The starting design was an antibody Fv set against the citrate lyase acyl carrier protein of an unclassified Desulfovibrio. All structures and binding effects described here were predicted by computer, not measured in a laboratory.

Target sequence: MHLSKIGEAGSAERGDILVTVTPAQEAGIQVELTGKPVILKQFGRQIKELIAETAAKSGVQHALISAKDGGALDCTIKARVRAAIQRAV

Starting design: VH: QVQLQQSGPELVKPGASVKISCKASGYNFTGYILSWVKQRPGEGPEWIGRILPAPGSASSTGKFKDKATLTADKSSNTAYIHLSSLTSEDSAVYFCARIGPYLAMGYWGQGTTLTVSS VL: DIQMTQSPASLSASVGEAVTITCRLSENVWDEVAWYQQKQGKSPQLLVYRASKLAEGVPSRFSGSGSGTQFSLKINSLQPEDFGTYYCQHYLQPPYTFGGGTKLEIK

The two are predicted to dock like this:
């Protein structure tokens, strides 16, 4: 899959996640995650992995993904990642 | 080849403001996080914050929230740090750094020395 | 903020010796640790990322290990160009804090 522009989905509101996908040249999917410290200390790696896995399953190989987590459920995270990718094509 | 070229040294008086630039070349400026790091003489590096050049969004630590403003100009591939209300505690070398590989900081500017002196 | 404590603060060693520098973190960062070398008056240079992966061009005498809250950088068979200051850093989430450093001096 080829990413040609920035794509964004969601919001930083409670129960949501704001996902921004930017094309990158270097191999791999790089995920920066921000949010409430207590949640990120417990679940931050898992959320990063879910974001990266969702993007890879969508066919992305090279991207910078920035996410601001408002406490989203896994299903919301996946939906926002997919939507942001579609908007970056 | 990735290059980060910073503006030259600054000598300023307390209470003034300064803007340090970091001009990027050799890569897609908007595709990578760019961080700013402060290092006082004899001390370790201190992470100030970072900018995502594509959306233009920045964040910094609470310590620097009212001290530093991070911006990027996509048309000139240049990032800036604006430091305000300078005191002698702000005297340091300031570095810009780009991520890669992953979120590790693999590419650094040469540093900009800021001296705040009356 | 995740605190990073490096030890030792300084050490001296002879060319050909092996040294180990450690970094202890206040919280689990999995493998999201980098190590840097800084020569006097120069910018830091990346040595290791993801706890154990060598950056491009870094000699194989450098190795990183660890996960979770404790990490080490080992330098086998020290060379004269290895003296300087070494820093660990985590990048799990902002702020991306650095350790206080380990100054390595050649005897």
């Amino acid at each position: 899959m080829h990413l040609s522009k920035i794509g964004e989905a969601g919001s930083a509101e409670r129960g949501d996640i704001l996902v921004t996908v930017t094309p990158a040249q270097e191999a791999g999917i790089q995920v920066e995650l921000t949010g409430k410290p207590v949640i990120l200390k417990q679940f931050g790696r898992q959320i990063k992995e879910l974001i990266a896995e969702t993007a890879a399953k969508s066919g992305v190989q090279h991207a910078l993904i920035s996410a601001k987590d408002g406490g989203a459920l896994d299903c919301t995270i996946k939906a926002r990642v997919r939507a942001a990718i579609q908007r970056a094509v | 080849q990735v290059q980060l070229q910073q503006s030259g040294p600054e000598l300023v008086k307390p209470g003034a403001s300064v803007k340090i630039s970091c001009k990027a070349s050799g890569y897609n400026f908007t595709g990578y996080i760019l961080s700013w790091v402060k290092q006082r003489p004899g001390e370790g590096p201190e992470w100030i914050g970072r900018i995502l050049p594509a959306p233009g969004s920045a964040s910094s630590t609470g310590k620097f929230k009212d001290k530093a403003t991070l911006t990027a100009d996509k048309s000139s591939n240049t990032a800036y740090i604006h430091l305000s209300s300078l005191t002698s505690e702000d005297s340091a070398v300031y570095f810009c750094a780009r991520i890669g590989p992953y979120l590790a900081m693999g590419y650094w500017g040469q540093g900009t020395t800021l001296t705040v002196s009356s | 903020d995740i605190q990073m404590t490096q030890s030792p603060a300084s050490l001296s060693a002879s060319v050909g010796e092996a040294v180990t520098i450690t970094c202890r973190l206040s919280e689990n960062v999995w493998d999201e640790v980098a190590w840097y070398q800084q020569k006097q008056g120069k910018s830091p240079q990346l040595l290791v990322y993801r706890a154990s992966k060598l950056a491009e061009g870094v000699p194989s005498r450098f190795s990183g290990s660890g996960s979770g809250t404790q990490f080490s950088l080992k330098i086998n068979s020290l060379q004269p160009e290895d003296f300087g200051t070494y820093y660990c850093q985590h990048y799990l989430q902002p702020p991306y804090t650095f350790g206080g450093g380990t100054k390595l001096e050649i005897k």

The prefixes H: and L: mark the antibody's heavy and light chains, and residues without a prefix belong to the target. Numbering runs sequentially along each chain.

The heavy chain lay over a target loop carrying Gln25 and Glu26 and over the neighbouring strands, where H:Arg50 formed a salt bridge with Glu32. The light chain reached Thr34 on a strand and a positively charged helical stretch bearing Lys41, Arg45 and Lys48. Each candidate was built from, and compared with, the best design up to that point, called the reference.

## Candidate 1: H:Leu52

Mutating H:Leu52 to Ile, in CDR-H2, was expected to hurt binding. The leucine had only grazed Glu32 and Ser66, yet the variant could not be placed confidently on the target. Isoleucine branches closer to the backbone, which may have disturbed the loop. The starting design remained the reference.

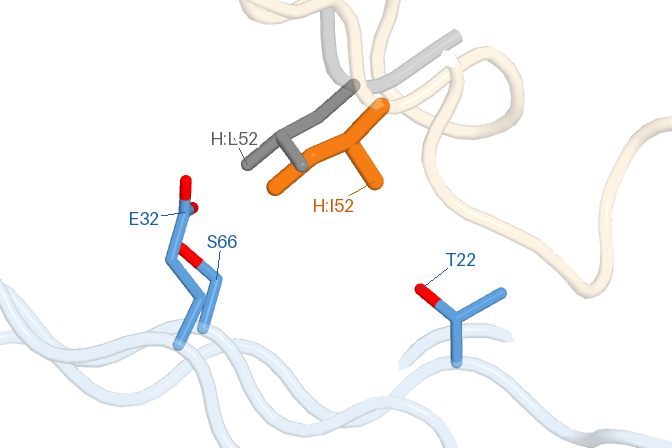
H:Leu52 to Ile near Thr22, Glu32 and Ser66, with the old side chain gray, the new one orange and target residues blue. Only one of the repeated predictions is pictured each time, with dashes for its possible hydrogen bonds; the description keeps to bonds found in a majority of the models.

## Candidate 2: H:Gly31

Changing H:Gly31 to Ser, in CDR-H1, gave a design far inferior by the score, and it was dropped. The glycine had lightly touched Thr22, Pro23, Ala24 and Leu64. The variant's position on the target was uncertain, so its contacts offered no explanation.

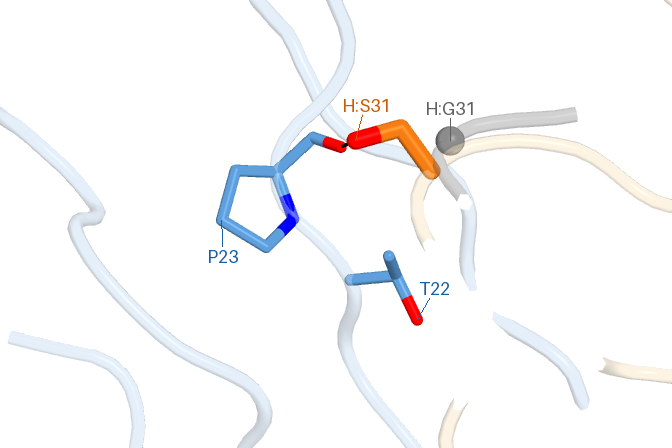
H:Gly31 to Ser beside Thr22 and Pro23.

## Candidate 3: H:Asn28, H:Gly31 and L:Gln93

This candidate combined H:Asn28 to Thr, H:Gly31 to Ser and L:Gln93 to Tyr. It was far superior by the score and became the reference.

Where the asparagine had simply rested against Gln25, H:Thr28 added hydrogen bonds, including through its own backbone. H:Ser31 hydrogen-bonded to the backbone of Pro23. In CDR-L3, the tyrosine's broad ring extended the glutamine's contact with Leu40 to Lys41. No single mutation could take the credit, and the serine's poor showing alone suggested that its effect depended on its companions.

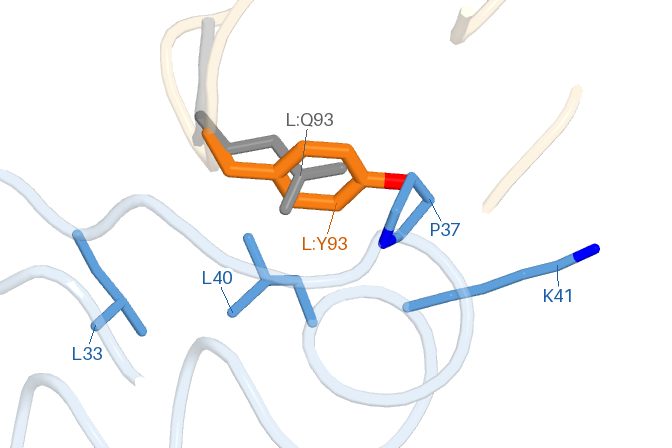
L:Gln93 to Tyr among Leu33, Pro37, Leu40 and Lys41.

## Candidate 4: L:Pro94

L:Pro94 to Thr, in CDR-L3, was expected to help greatly and was carried forward. Proline had packed against Thr34. Threonine hydrogen-bonded to that residue, lay against Glu32 and made a backbone-to-backbone hydrogen bond with Leu33.

Unlike proline, threonine has a backbone NH and a hydroxyl, which probably suited it to the edge of this strand. Nearby, L:Tyr93 reached Leu33 and H:Arg50 bonded to Ser66, although L:Tyr96 lost its hydrogen bond to Glu32.

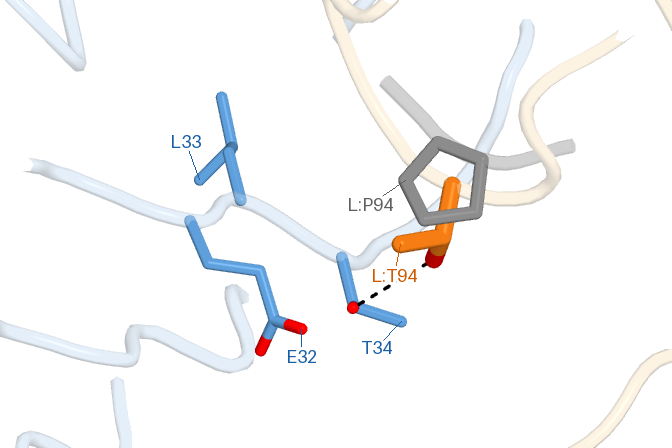
L:Pro94 to Thr alongside Glu32, Leu33 and Thr34.

## Candidate 5: H:Leu103

Replacing H:Leu103 with Met, in CDR-H3, left the score about level, so the reference stood. The flexible methionine settled against Gln30, Val31 and Glu32, which leucine had only brushed. Closer packing here brought no clear predicted benefit.

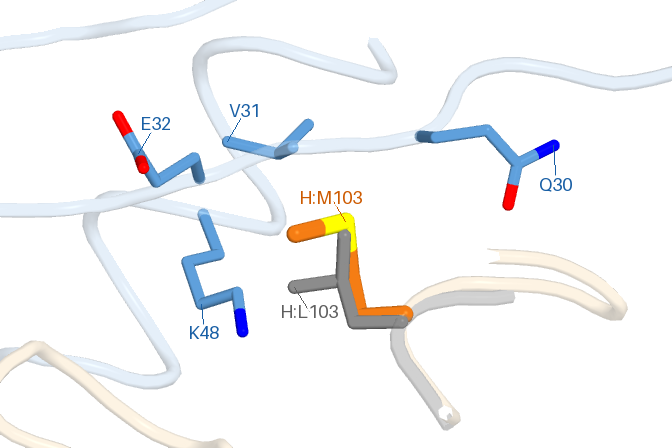
H:Leu103 to Met near Gln30, Val31, Glu32 and Lys48.

## Candidate 6: H:Leu52

H:Leu52 to Pro was expected to hurt badly and was set aside. Leucine had skimmed Leu64 and Ser66, while proline kept no stable contact. H:Ser31 also lost its bond to Pro23, and H:Ala54 left Ile6. Both proline and isoleucine restrict the backbone more than leucine does, suggesting that this position helped shape the loop.

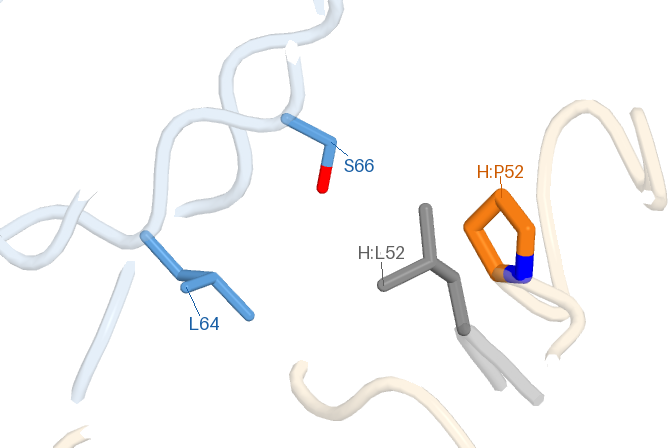
H:Leu52 to Pro near Leu64 and Ser66.

## Candidate 7: H:Pro55

With H:Pro55 mutated to Val, the design scored much like the reference, which was retained. Both residues sat against Ile6. A small nonpolar side chain seemed sufficient at this spot in CDR-H2.

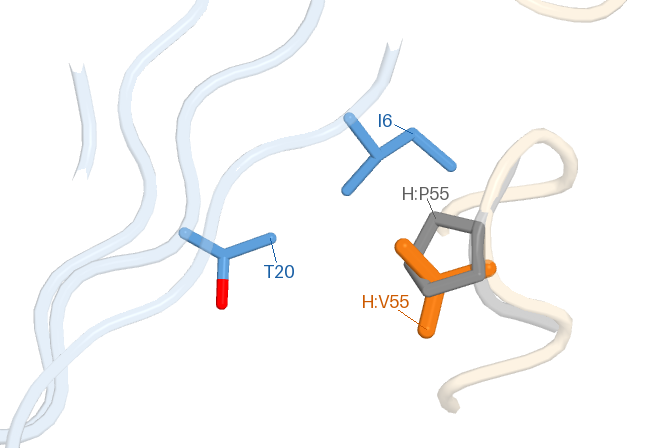
H:Pro55 to Val near Ile6 and Thr20.

## Candidate 8: H:Tyr32

H:Tyr32 to Asn, in CDR-H1, was expected neither to help nor to hurt appreciably, and was not adopted. The ring had covered Gln25 and Glu26, whereas the smaller asparagine only grazed Glu26 and Leu64. H:Arg98 gained a salt bridge with Glu26, perhaps offsetting the lost packing.

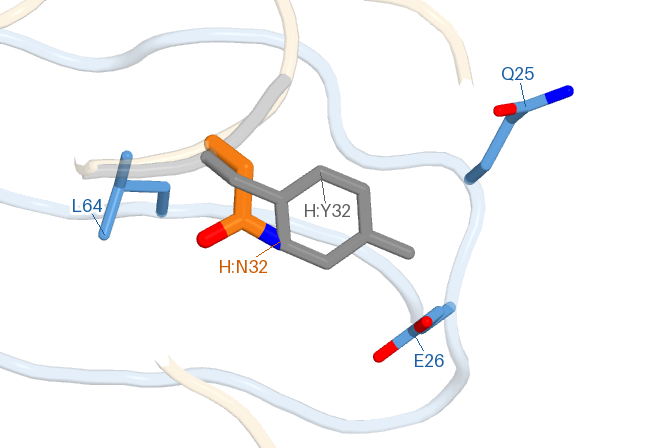
H:Tyr32 to Asn near Gln25, Glu26 and Leu64.

## Candidate 9: L:Glu27

Mutating L:Glu27 to Val, in CDR-L1, produced a design superior by the score, and it took over as the reference. The glutamate's original salt bridge with Lys41 was already absent from the previous reference, leaving only packing. Valine kept that contact and may have suited the lysine's hydrocarbon stem better than an unpaired charge did. L:Tyr93 also closed in on Lys41, and H:Leu52 on Ser66.

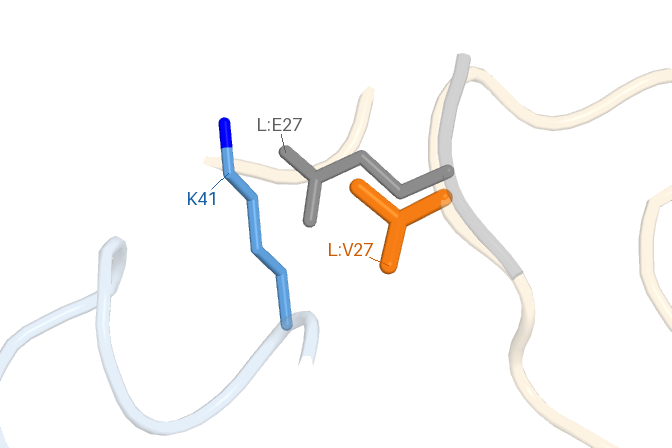
L:Glu27 to Val beside Lys41.

## Candidate 10: H:Tyr27, H:Arg50 and L:Tyr93

Together, H:Tyr27 to Phe, H:Arg50 to Trp and L:Tyr93 to Phe were expected to hurt severely, and none was kept. No reliable arrangement of the complex emerged.

H:Tyr27 had only brushed Gln25, while L:Tyr93 had lain against Leu33, Leu40 and Lys41. H:Arg50 had paired with Glu32 and bonded to Ser66. Losing its charge was a plausible cause, but the mutations were not tested separately.

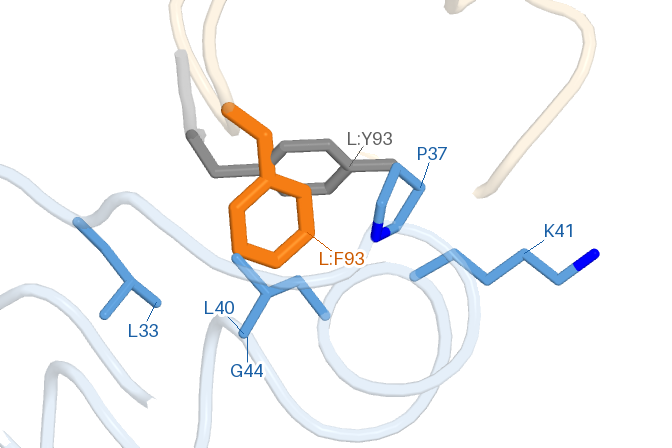
L:Tyr93 to Phe, overlaid on the reference's pose, near Leu33, Pro37, Leu40, Lys41 and Gly44.

## Candidate 11: L:Tyr93

L:Tyr93 to Ser was far inferior by the score and was discarded. Serine still touched Leu40 but gave up Leu33 and Lys41, and neighbouring L:Leu92 came away from Arg45. A hydroxyl without the ring apparently could not fill the space between the target's strand and helix.

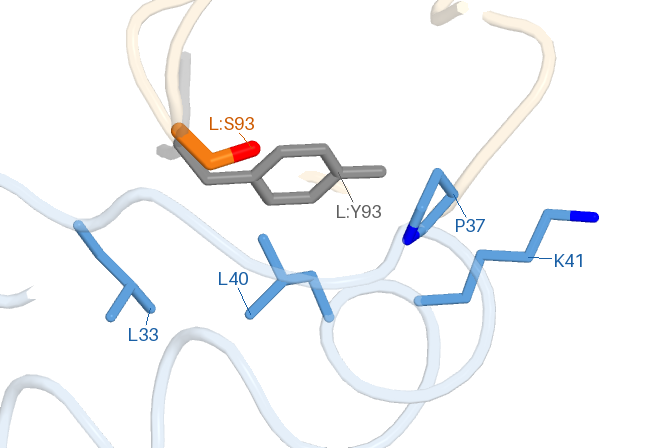
L:Tyr93 to Ser among Leu33, Pro37, Leu40 and Lys41.

## Candidate 12: H:Ser31, H:Tyr102 and L:Tyr93

Combining H:Ser31 to His, H:Tyr102 to Phe and L:Tyr93 to Arg was expected to hurt substantially, so the reference held.

Histidine packed along Pro23, Ala24 and Gln25 but lacked the serine's hydrogen bond. In CDR-H3, phenylalanine stayed on Gln30 while the backbone bond to Glu26 disappeared. Arginine touched Pro37 and Leu40 but left Leu33 and Lys41, and it brought positive charge to an already positive helix. Any of these changes could have contributed.

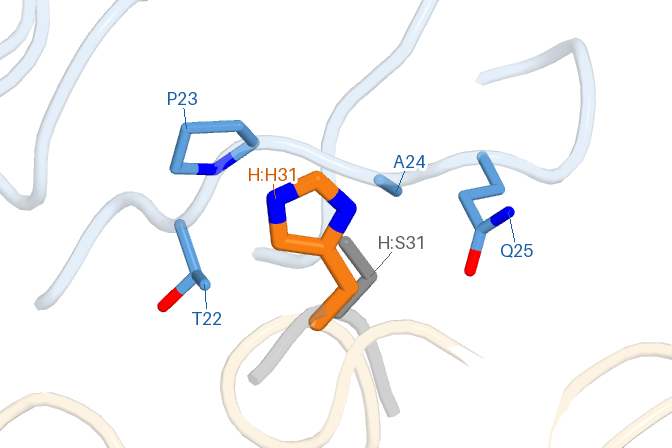
H:Ser31 to His near Thr22, Pro23, Ala24 and Gln25.

## Candidate 13: L:Glu32

Swapping L:Glu32 for Trp, in CDR-L1, gave a design inferior by the score, which was not kept. Glutamate had formed salt bridges with Arg45 and Lys48, whereas tryptophan merely leaned on Lys48. L:Asp31 lost its bridge to Arg45 too. The bulky ring seemed a poor partner for this charged surface.

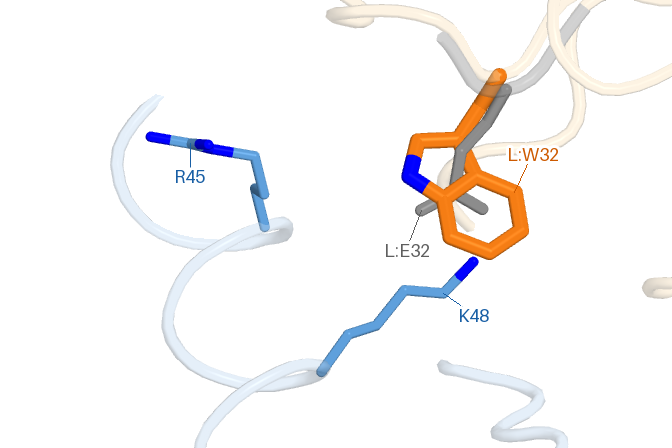
L:Glu32 to Trp facing Arg45 and Lys48.

## Candidate 14: L:Glu32

L:Glu32 to Gln made little difference to the score, and the reference was unchanged. The same salt bridges vanished as with tryptophan, but glutamine hydrogen-bonded to Lys48, and L:Trp30 gained contact with Glu49. A polar side chain of the right size therefore appeared to matter more than the charge itself.

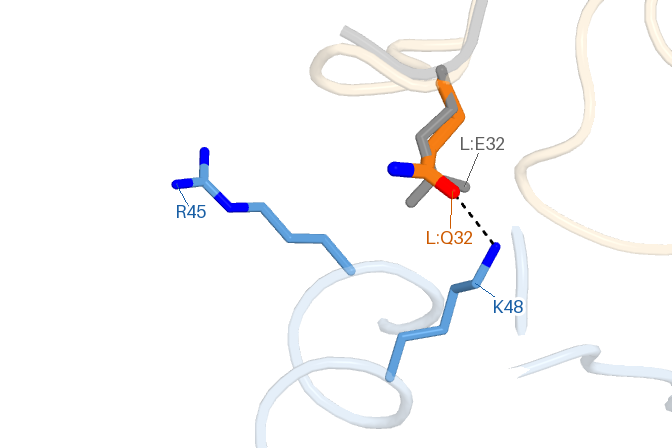
L:Glu32 to Gln facing Arg45 and Lys48.

## Candidate 15: H:Tyr102, L:Trp30 and L:Thr94

The trio of H:Tyr102 to Asn, L:Trp30 to Tyr and L:Thr94 to Pro was expected to hurt and went no further.

Asparagine hydrogen-bonded to Gln30, replacing the tyrosine's packing there and its backbone bond to Glu26. L:Tyr30 rested on Arg45 as tryptophan had. Proline gave up the hydrogen bonds to Leu33 and Thr34. Given candidate 4, that reversal was a likely contributor, though it was not isolated here.

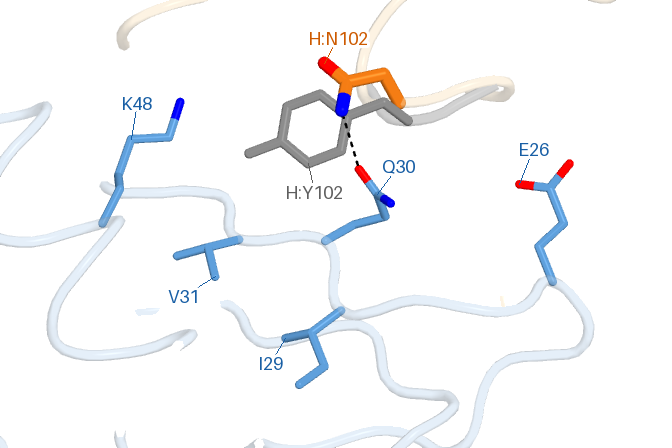
H:Tyr102 to Asn near Glu26, Ile29, Gln30, Val31 and Lys48.

## Candidate 16: L:Thr94

By the score, L:Thr94 to Tyr was far inferior, and threonine stayed. Tyrosine preserved the backbone bond with Leu33 and added a hydrogen bond to Glu32, but only packed against Thr34. H:Arg50 lost its packing on Glu32, possibly crowded by the ring. The backbone bond evidently was not enough, and a compact side chain able to bond with Thr34 seemed to fit best.

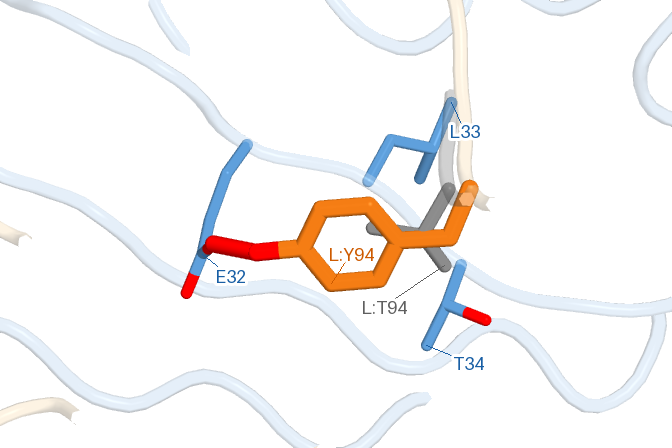
L:Thr94 to Tyr alongside Glu32, Leu33 and Thr34.

## Candidate 17: L:Tyr93

Mutating L:Tyr93 to Met was expected to hurt, leaving the reference in place. Like serine, methionine kept Leu40 and lost Leu33 and Lys41, although its predicted penalty was smaller. Nonpolar bulk may have made up for part of the loss without matching the ring's breadth.

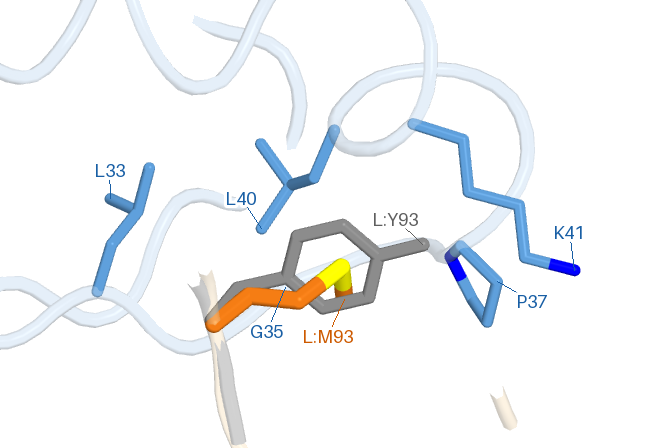
L:Tyr93 to Met among Leu33, Gly35, Pro37, Leu40 and Lys41.

## Candidate 18: H:Leu103

H:Leu103 to Val came out inferior by the score and was not carried forward. The shorter valine still brushed Gln30 and Val31 but no longer reached Glu32 or Lys48, and adjacent H:Tyr102 lost its backbone bond to Glu26. Since methionine had been tolerated, the position seemed to need length, or freedom from branching next to the backbone.

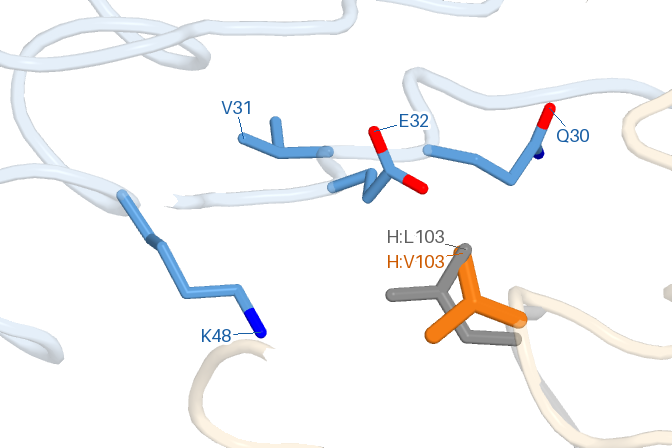
H:Leu103 to Val near Gln30, Val31, Glu32 and Lys48.

## The resulting design

Candidate 9 was the best overall, far superior to the start by the score and with a confidently predicted interface. It carried H:Asn28 to Thr, H:Gly31 to Ser, L:Glu27 to Val, L:Gln93 to Tyr and L:Pro94 to Thr.

Final design: VH: QVQLQQSGPELVKPGASVKISCKASGYTFTSYILSWVKQRPGEGPEWIGRILPAPGSASSTGKFKDKATLTADKSSNTAYIHLSSLTSEDSAVYFCARIGPYLAMGYWGQGTTLTVSS VL: DIQMTQSPASLSASVGEAVTITCRLSVNVWDEVAWYQQKQGKSPQLLVYRASKLAEGVPSRFSGSGSGTQFSLKINSLQPEDFGTYYCQHYLYTPYTFGGGTKLEIK

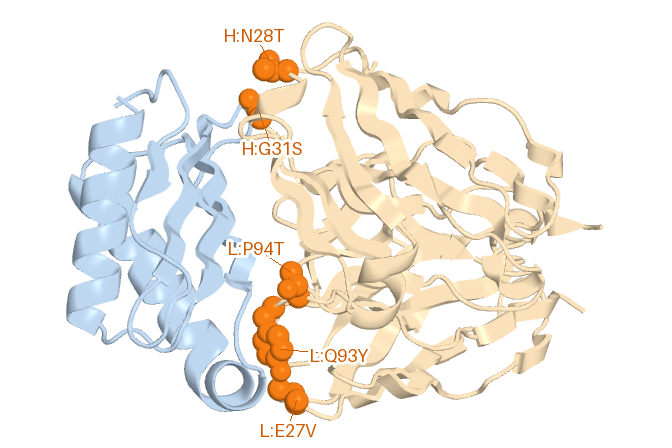
The whole final complex, with the target pale blue, the binder pale orange and side chains that differ from the start as orange spheres.

## What this target wanted

The clearest predicted preferences lay in CDR-L3: a broad ring at L:Tyr93 to span Leu33, Leu40 and Lys41, and a compact hydrogen-bonding residue at L:Thr94 to pair with Leu33 and Thr34. Along the helix, the predictions favored nonpolar L:Val27 against Lys41 and either Glu or Gln at L:32 facing Lys48.

In the heavy chain, they favored the small hydroxyl residues H:Thr28 and H:Ser31 against the Pro23 to Gln25 stretch, though only as part of a combination with L:Tyr93. The best design also retained H:Arg50 opposite Glu32, a pairing never tested alone. H:Tyr32 tolerated Asn, H:Pro55 tolerated Val and H:Leu103 tolerated Met.

The predictions argued against Ser or Met at L:93, Pro or a bulky ring at L:94, and Trp at L:32. They also disfavored Ile or Pro at H:52 and Val at H:103, where even lightly touching leucines were expected to matter.